The starting design is an 80-residue helical minibinder directed at an archaeal protein adenylyltransferase, of which the sequence shown may be a single domain.

Target sequence: MDEKLQLSEEIKNKIISILVRHGIKKILVFGSYARNEATPHSDLDLIVEFPEGSTLLDHIGIEFELSEILNMKIDLLSQNGISPYIKDKIMKEAIVIYG

Starting sequence: SRRKKAIERAIEEVEEAAEDGDDVEVFAEAGELLAEFDEELKRMVKSLVKKLKYVDSPEGKREIVEALQALLALLLEEEQ

Predicted structure:
């Protein structure tokens, strides 16, 4: 029996609380969780717009904070700097969880 | 010290890879060199390498290379 994981409201609320604290105003999920194909081994893929002036090292720090608090493998991407081709593919499947 | 020399070596390898236009795998090797001395650095390098999979533009790749260079420079300052 294969079960697909979905994000609980508790996990969603934790993600929102952490990311909003860092100035993020819109949060999207993509990848296996957005396609309803996630397994226990799947990364949670998130894409956001980071505030102006933040660095890539700041972004990685936030990713690590999420991973530690949620006890999950997190892949936190910035909308800025992603190639338009890849961004277009991500946005077609992405689900807004906040904003 | 051995840690300082490893950091200086990794900076040199990243700079050479950036000049040659080398691939993601060269940056992963720099991270493994440093992993002997710092597990947190290994995690950071792995995250940077993973993000290269989503970036096709020269500008995005340059940002990631600059982030790795900045991290290594900060670590070298801490060794003083």
């Amino acid at each position: 029996m294969d079960e697909k994981l979905q994000l609980s409201e508790e996990i969603k609320n934790k993600i929102i609380s952490i990311l909003v604290r860092h100035g993020i105003k819109k949060i999207l999920v993509f990848g296996s969780y957005a396609r309803n194909e996630a397994t226990p081994h799947s990364d949670l893929d998130l894409i956001v717009e980071f505030p102006e002036g933040s660095t890539l090292l700041d972004h990685i720090g936030i990713e690590f904070e999420l991973s530690e608090i949620l006890n999950m493998k997190i892949d936190l991407l910035s909308q800025n700097g992603i190639s338009p081709y890849i961004k277009d593919k991500i946005m077609k499947e992405a689900i807004v969880i906040y904003g | 010290s051995r840690r300082k020399k490893a950091i200086e070596r990794a900076i040199e390898e990243v700079e050479e890879a950036a000049e040659d236009g080398d691939d993601v795998e060269v940056f992963a090797e720099a991270g493994e060199l440093l992993a002997e001395f710092d597990e947190e650095l290994k995690r950071m390098v792995k995250s940077l390498v993973k993000k290269l999979k989503y970036v096709d533009s020269p500008e995005g790749k340059r940002e990631i290379v600059e982030a790795l260079q900045a991290l290594l420079a900060l670590l070298l300052e801490e060794e003083q």

The binder rests on the target through helices 3 and 4 and the loop between them. Helix 3 runs along the target's Phe64, Ile60 and Leu56, adds salt bridges from Arg43, Lys50 and Lys51, and sets Tyr54 against the target's Leu77, Ile86 and Ile90. Helix 4 covers the target's Leu56 and Leu57. All structures and outcomes here come from computation, and none from an assay. Each mutant is compared with the parent sequence, the best design up to that point.

## Position 44

With threonine in place of Met44, predicted binding to the target rises. In helix 3, the methionine lies against the target's Phe64, whereas the threonine meets Ile60, which the binder's Lys51 now touches too. A shorter side chain may let the helix settle closer to this hydrophobic surface. The mutant becomes the parent sequence.

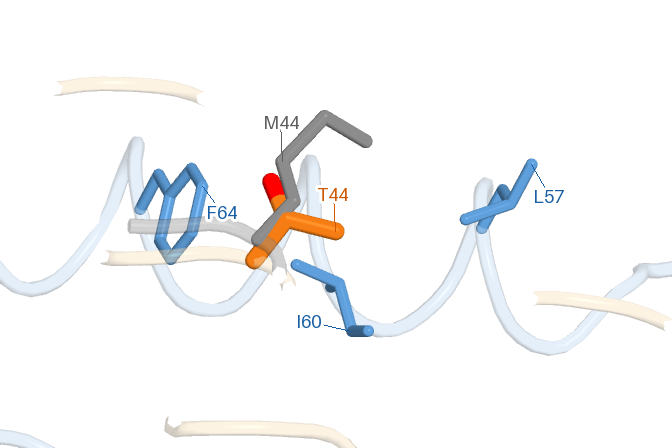
Threonine in place of Met44 near the target's Leu57, Ile60 and Phe64, with the old side chain gray, the new one orange and target residues blue. In every panel, a dashed line is a polar contact in that particular model; the discussion ignores those that don't recur across predictions.

## Position 53

Put simply, glycine in place of Lys53 leaves the binder predicted to stick about as tightly as before. Either residue only grazes the target's Ile86, so the lysine probably contributes little. The binder's Tyr54 gains a contact with the target's Ile82, but the mutation is not kept.

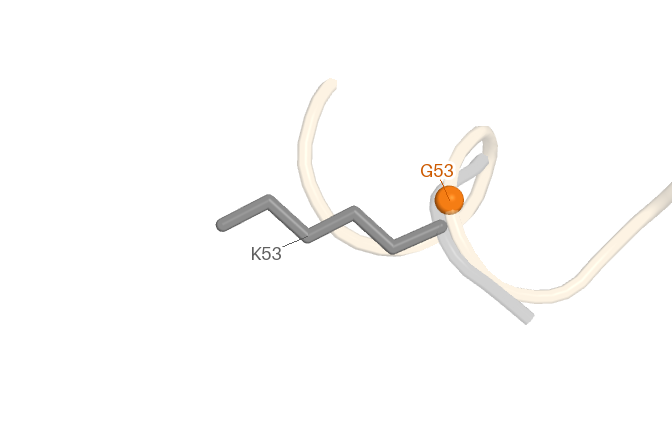
Glycine in place of Lys53, with no target residue close enough to draw.

## Positions 54 and 64

This mutant carries glutamine in place of Tyr54 and methionine in place of Ile64, and the computed verdict is strongly destabilizing for binding. In the parent, Tyr54 lies against the target's Leu77, Ile86 and Ile90, and Ile64 against its Leu56. The mutant has no reliable pose. Polar glutamine plausibly suits that hydrophobic patch poorly, but either mutation could be responsible, and both are discarded.

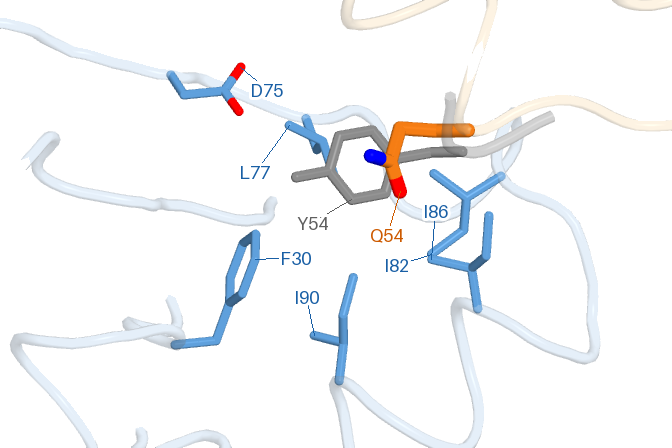
Glutamine in place of Tyr54, with the target's Phe30, Asp75, Leu77, Ile82, Ile86 and Ile90.

## Position 54 alone

With leucine in place of Tyr54, modelled engagement of the target wanes. Again the binder cannot be placed with certainty. Leucine is hydrophobic but lacks the tyrosine's reach, flat ring and hydroxyl, which suggests that hydrophobicity alone is not enough here. Tyrosine stays.

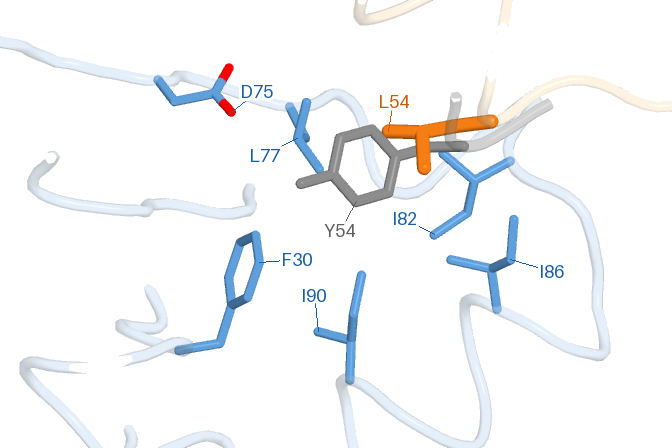
Leucine in place of Tyr54, with the target's Phe30, Asp75, Leu77, Ile82, Ile86 and Ile90.

## Positions 48 and 65

The binder takes isoleucine in place of Leu48 and alanine in place of Val65, and its predicted grip tightens. Residue 48 touches the target's Ile60 before and after, while residue 65 has no lasting contact. The binder's Glu63 gains a hydrogen bond to the backbone of the target's Leu56, but Thr44, Lys51 and Ile64 lose packing contacts. This mixed exchange does not clearly explain the gain. Both mutations enter the parent sequence.

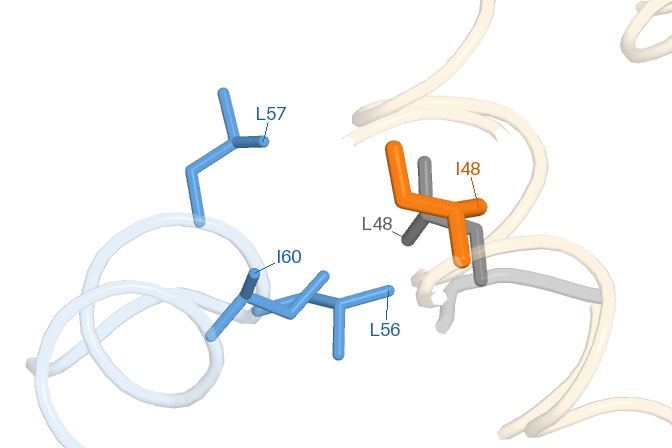
Isoleucine in place of Leu48, with the target's Leu56, Leu57 and Ile60.

## Positions 51 and 54

With glutamate in place of Lys51 and phenylalanine in place of Tyr54, predicted binding drops sharply. In the parent, Lys51 forms salt bridges with the target's Glu63 and Asp75 and a hydrogen bond to its Leu76 backbone, while Tyr54 also hydrogen-bonds to Asp75. The mutant has no dependable pose. Glutamate would probably be repelled by these acids, and phenylalanine lacks the hydroxyl, but the effects cannot be separated. Neither mutation is kept.

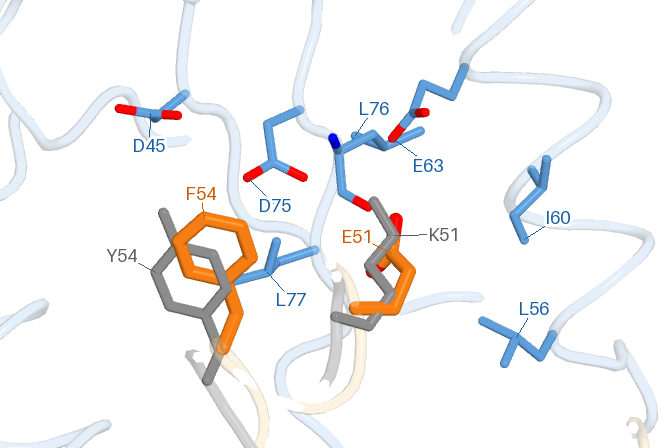
Glutamate in place of Lys51 and phenylalanine in place of Tyr54, laid onto the earlier pose beside target residues including Glu63, Asp75, Leu76 and Leu77.

## Positions 50 and 55

Arginine in place of Lys50, with isoleucine in place of Val55, is expected to make the binder stick more tightly. Lysine pairs with the target's Asp43, whereas arginine bridges its Glu63 and Asp75, perhaps because the broad guanidinium group can serve both acids. Loop residue 55 only brushes the target's Gly81 in either form. The binder's Lys51 and Leu71 gain hydrophobic contacts, while its Tyr54 and Glu63 lose hydrogen bonds. The pair shares the credit and is carried forward.

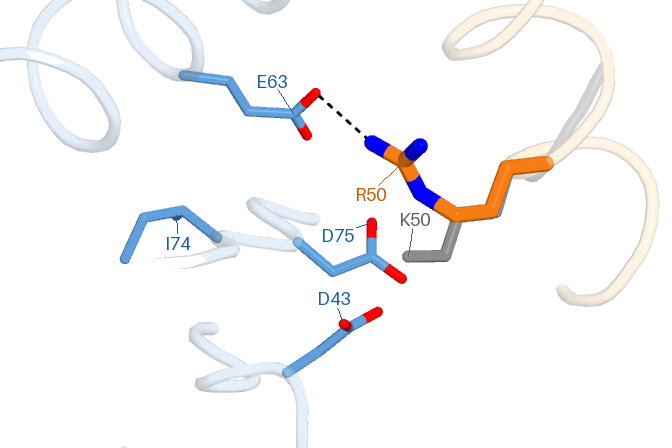
Arginine in place of Lys50, with the target's Asp43, Glu63, Ile74 and Asp75.

## Positions 3 and 8

For serine in place of Arg3 and arginine in place of Glu8, the computed verdict is destabilizing for binding. Both sites are in helix 1 and make no persistent target contact before or after. The binder's Lys51 loses touch with the target's Ile60, but the cause is unclear. The parent sequence stands.

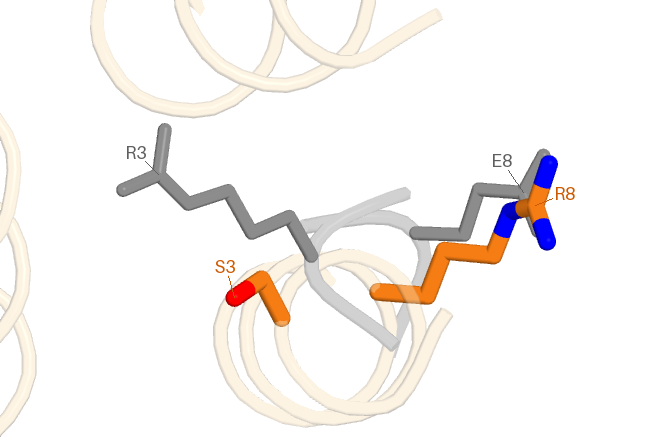
Serine in place of Arg3 and arginine in place of Glu8, with no target residue close enough to draw.

## Positions 43 and 51

With leucine in place of Arg43 and arginine in place of Lys51, modelled engagement weakens. Leucine still lies on the target's Phe64 but cannot form the salt bridge to Glu68. Arg51 keeps the target's Leu56, Glu63 and Leu76 as partners, yet loses Ile60 and Asp75, so positive charge alone may not reproduce the lysine's fit. Either change could matter, and both are dropped.

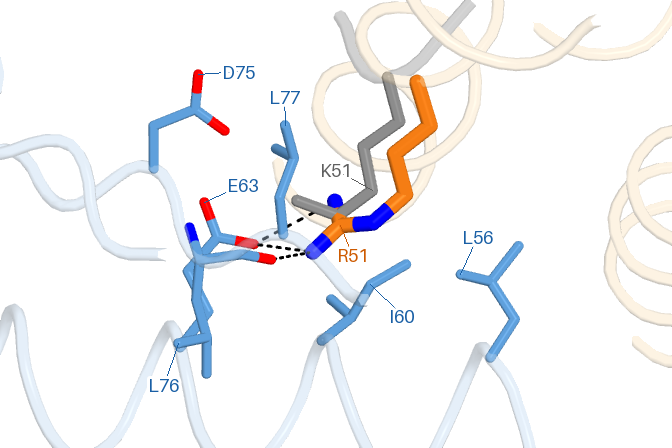
Arginine in place of Lys51, with the target's Leu56, Ile60, Glu63, Asp75, Leu76 and Leu77.

## Positions 48 and 70

The binder receives methionine in place of Ile48 and threonine in place of Ala70, and its predicted grip loosens greatly. Methionine still reaches the target's Ile60, threonine loses the alanine's faint contact with Leu57, and the binder's Ser57 no longer hydrogen-bonds to the target's Gly81 backbone. These modest changes hardly explain so large a loss. The mutant is set aside.

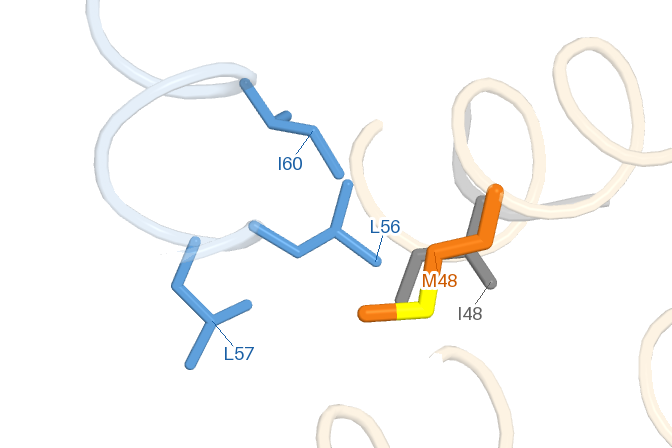
Methionine in place of Ile48, with the target's Leu56, Leu57 and Ile60.

## Positions 50 and 63

With lysine in place of Arg50 and tyrosine in place of the binder's Glu63, computed binding falls steeply. Lysine returns to the target's Asp43, giving up the bridges to its Glu63 and Asp75. Tyrosine gains packing and a backbone hydrogen bond at the target's Leu56, but the binder's Lys51 loses its hydrophobic contacts and Ser57 its bond to the target's Gly81. The result fits a preference for arginine without isolating it. Neither mutation is retained.

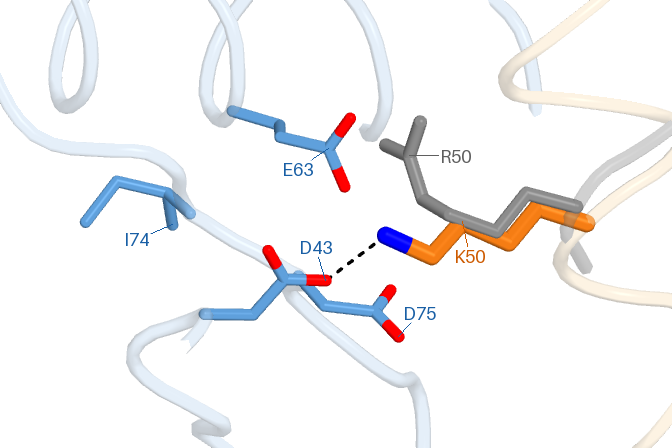
Lysine in place of Arg50, with the target's Asp43, Glu63, Ile74 and Asp75.

## Positions 12 and 69

Arginine in place of Glu12, with valine in place of Gln69, makes the binder stick more tightly in the model. Neither site, in helices 1 and 4 respectively, holds a target contact before or after. An effect on the binder's own fold or charge is possible, but the contacts offer no explanation. Both mutations join the parent sequence.

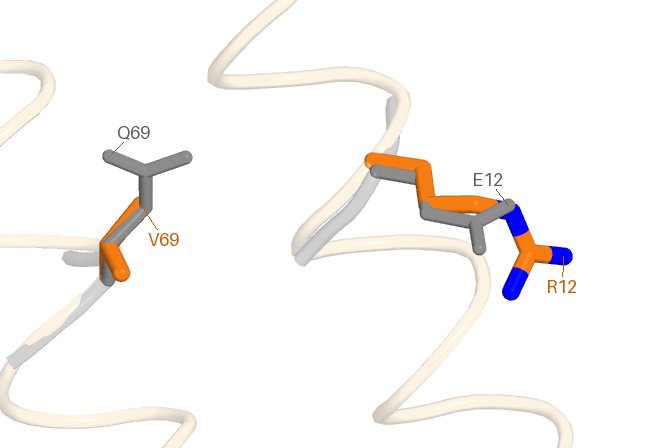
Arginine in place of Glu12 and valine in place of Gln69, with no target residue close enough to draw.

## Positions 43 and 63

Threonine in place of Arg43, with lysine in place of the binder's Glu63, is predicted to be destabilizing for binding. Like leucine earlier, threonine keeps the target's Phe64 but forfeits the bridge to Glu68. The new lysine hydrogen-bonds to the target's Ser54 backbone, while the binder's Thr44 and Lys51 lose some packing. The missing salt bridge is a plausible cause, though neither mutant tests it alone. The parent is unchanged.

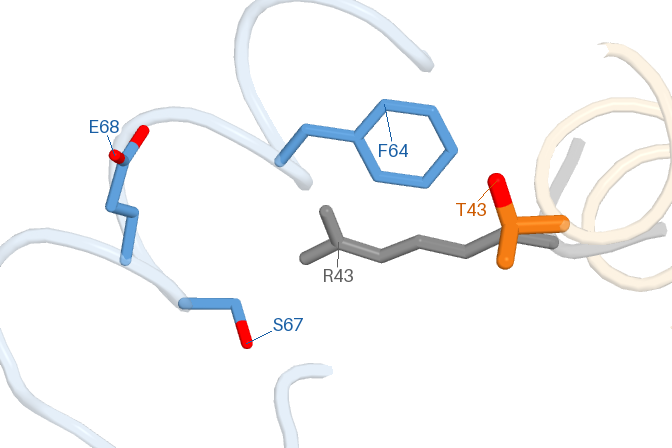
Threonine in place of Arg43, with the target's Phe64, Ser67 and Glu68.

## Position 61

With tyrosine in place of Lys61, predicted engagement of the target intensifies. Neither residue makes a stable target contact from this site in helix 4, and the binder's Thr44 actually loses the target's Ile60 and Phe64. The benefit is presumably indirect. The tyrosine is carried forward.

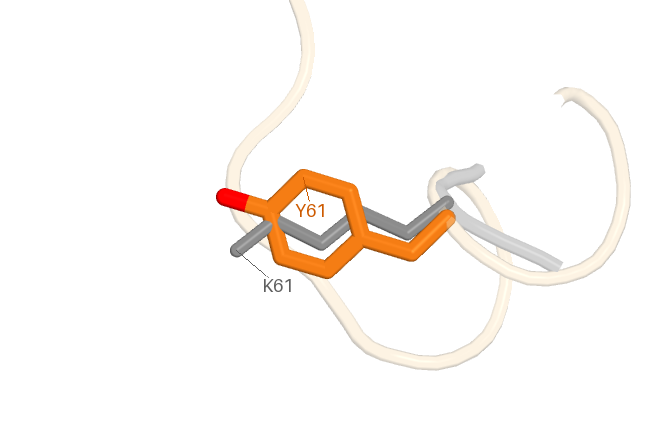
Tyrosine in place of Lys61, with no target residue close enough to draw.

## Positions 9 and 74

The binder takes glutamate in place of both Arg9 and Leu74, and its modelled grip stays much as it was. Neither position engages the target in either form, which may be why the added negative charge is tolerated. The mutations are not adopted.

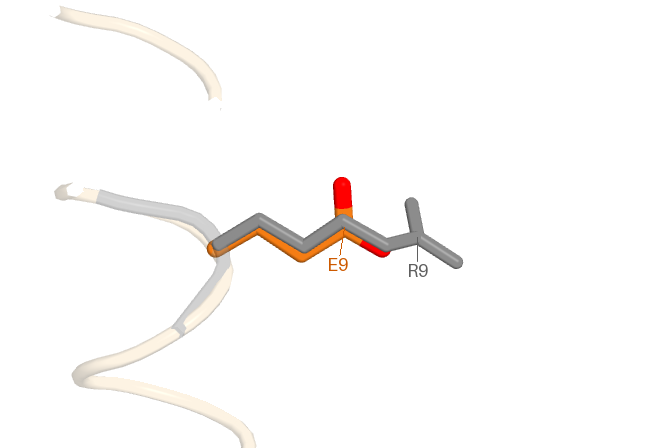
Glutamate in place of Arg9, with no target residue close enough to draw.

## Position 68

With serine in place of Leu68, predicted binding drops heavily. Neither residue contacts the target consistently, and the binder's Thr44 even regains the target's Ile60 and Phe64. Leucine may support helix 4 from within the binder, a role that small, polar serine would fill poorly. Leucine stays.

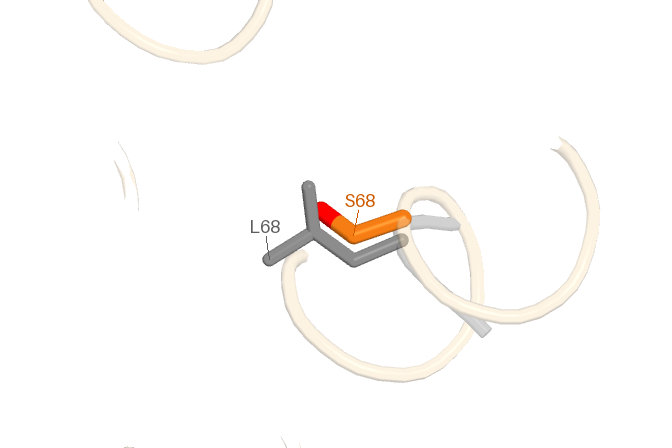
Serine in place of Leu68, with no target residue close enough to draw.

## Positions 70 and 73

Threonine in place of Ala70, with glutamate in place of Ala73, leaves the binder expected to stick about as before. Threonine rests on the target's Leu57, which alanine only grazes, and residue 73 stays out of contact. Tolerance of threonine here hints that methionine at position 48 drove the earlier loss, although the accompanying mutations differ. The parent sequence is retained.

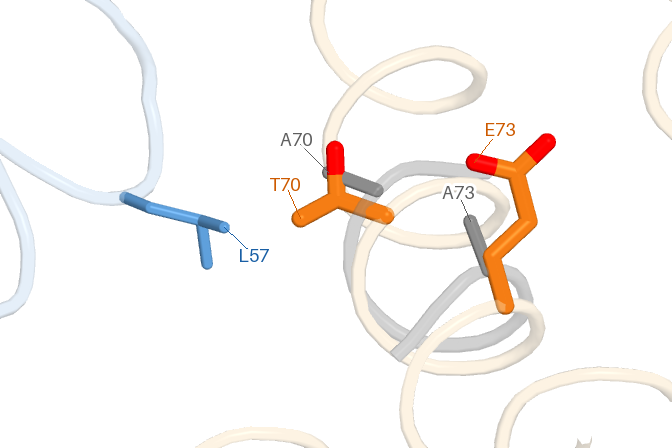
Threonine in place of Ala70 and glutamate in place of Ala73, with the target's Leu57.

## What the target favors

The best design is the mutant that introduces Tyr61, and it also carries Arg12, Thr44, Ile48, Arg50, Ile55, Ala65 and Val69. It is predicted to bind far better than the starting design, with a confidently modelled interface.

Final sequence: SRRKKAIERAIREVEEAAEDGDDVEVFAEAGELLAEFDEELKRTVKSIVRKLKYIDSPEGYREIAEALVALLALLLEEEQ

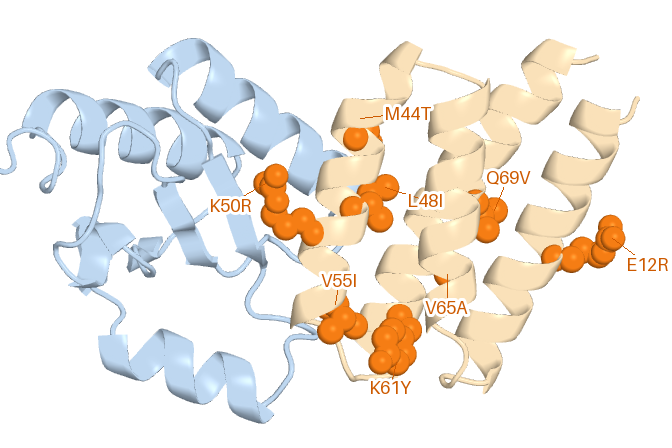
The whole final complex, with the target pale blue, the binder pale orange and side chains that differ from the start as orange spheres.

The predictions favor compact hydrophobic cover for the target's Leu56, Leu57 and Ile60, supplied by the binder's Ile48, Ile64, Ala67 and Leu71. Beside this patch they favor positive side chains: Lys51 between the target's Glu63 and Asp75, Arg50 against Asp75, and Arg43 spanning Phe64 and Glu68. The binder's Tyr54 lays an aromatic ring on the target's Leu77 and Ile86. Small polar groups complete the interface, with the binder's Ser47, Asp56, Ser57 and Glu59 hydrogen-bonding to the target's Glu63, Ser83, Gly81 and Asn80 respectively.

The predictions argue against replacing the binder's Tyr54 or putting serine at position 68. Less certainly, since the evidence comes from paired mutations, they disfavor replacing its Lys51 or Glu63, removing the charge at 43, and placing methionine at 48. They also favor attention to residues outside the contact surface, where tyrosine outperforms lysine at position 61 without steadily touching the target.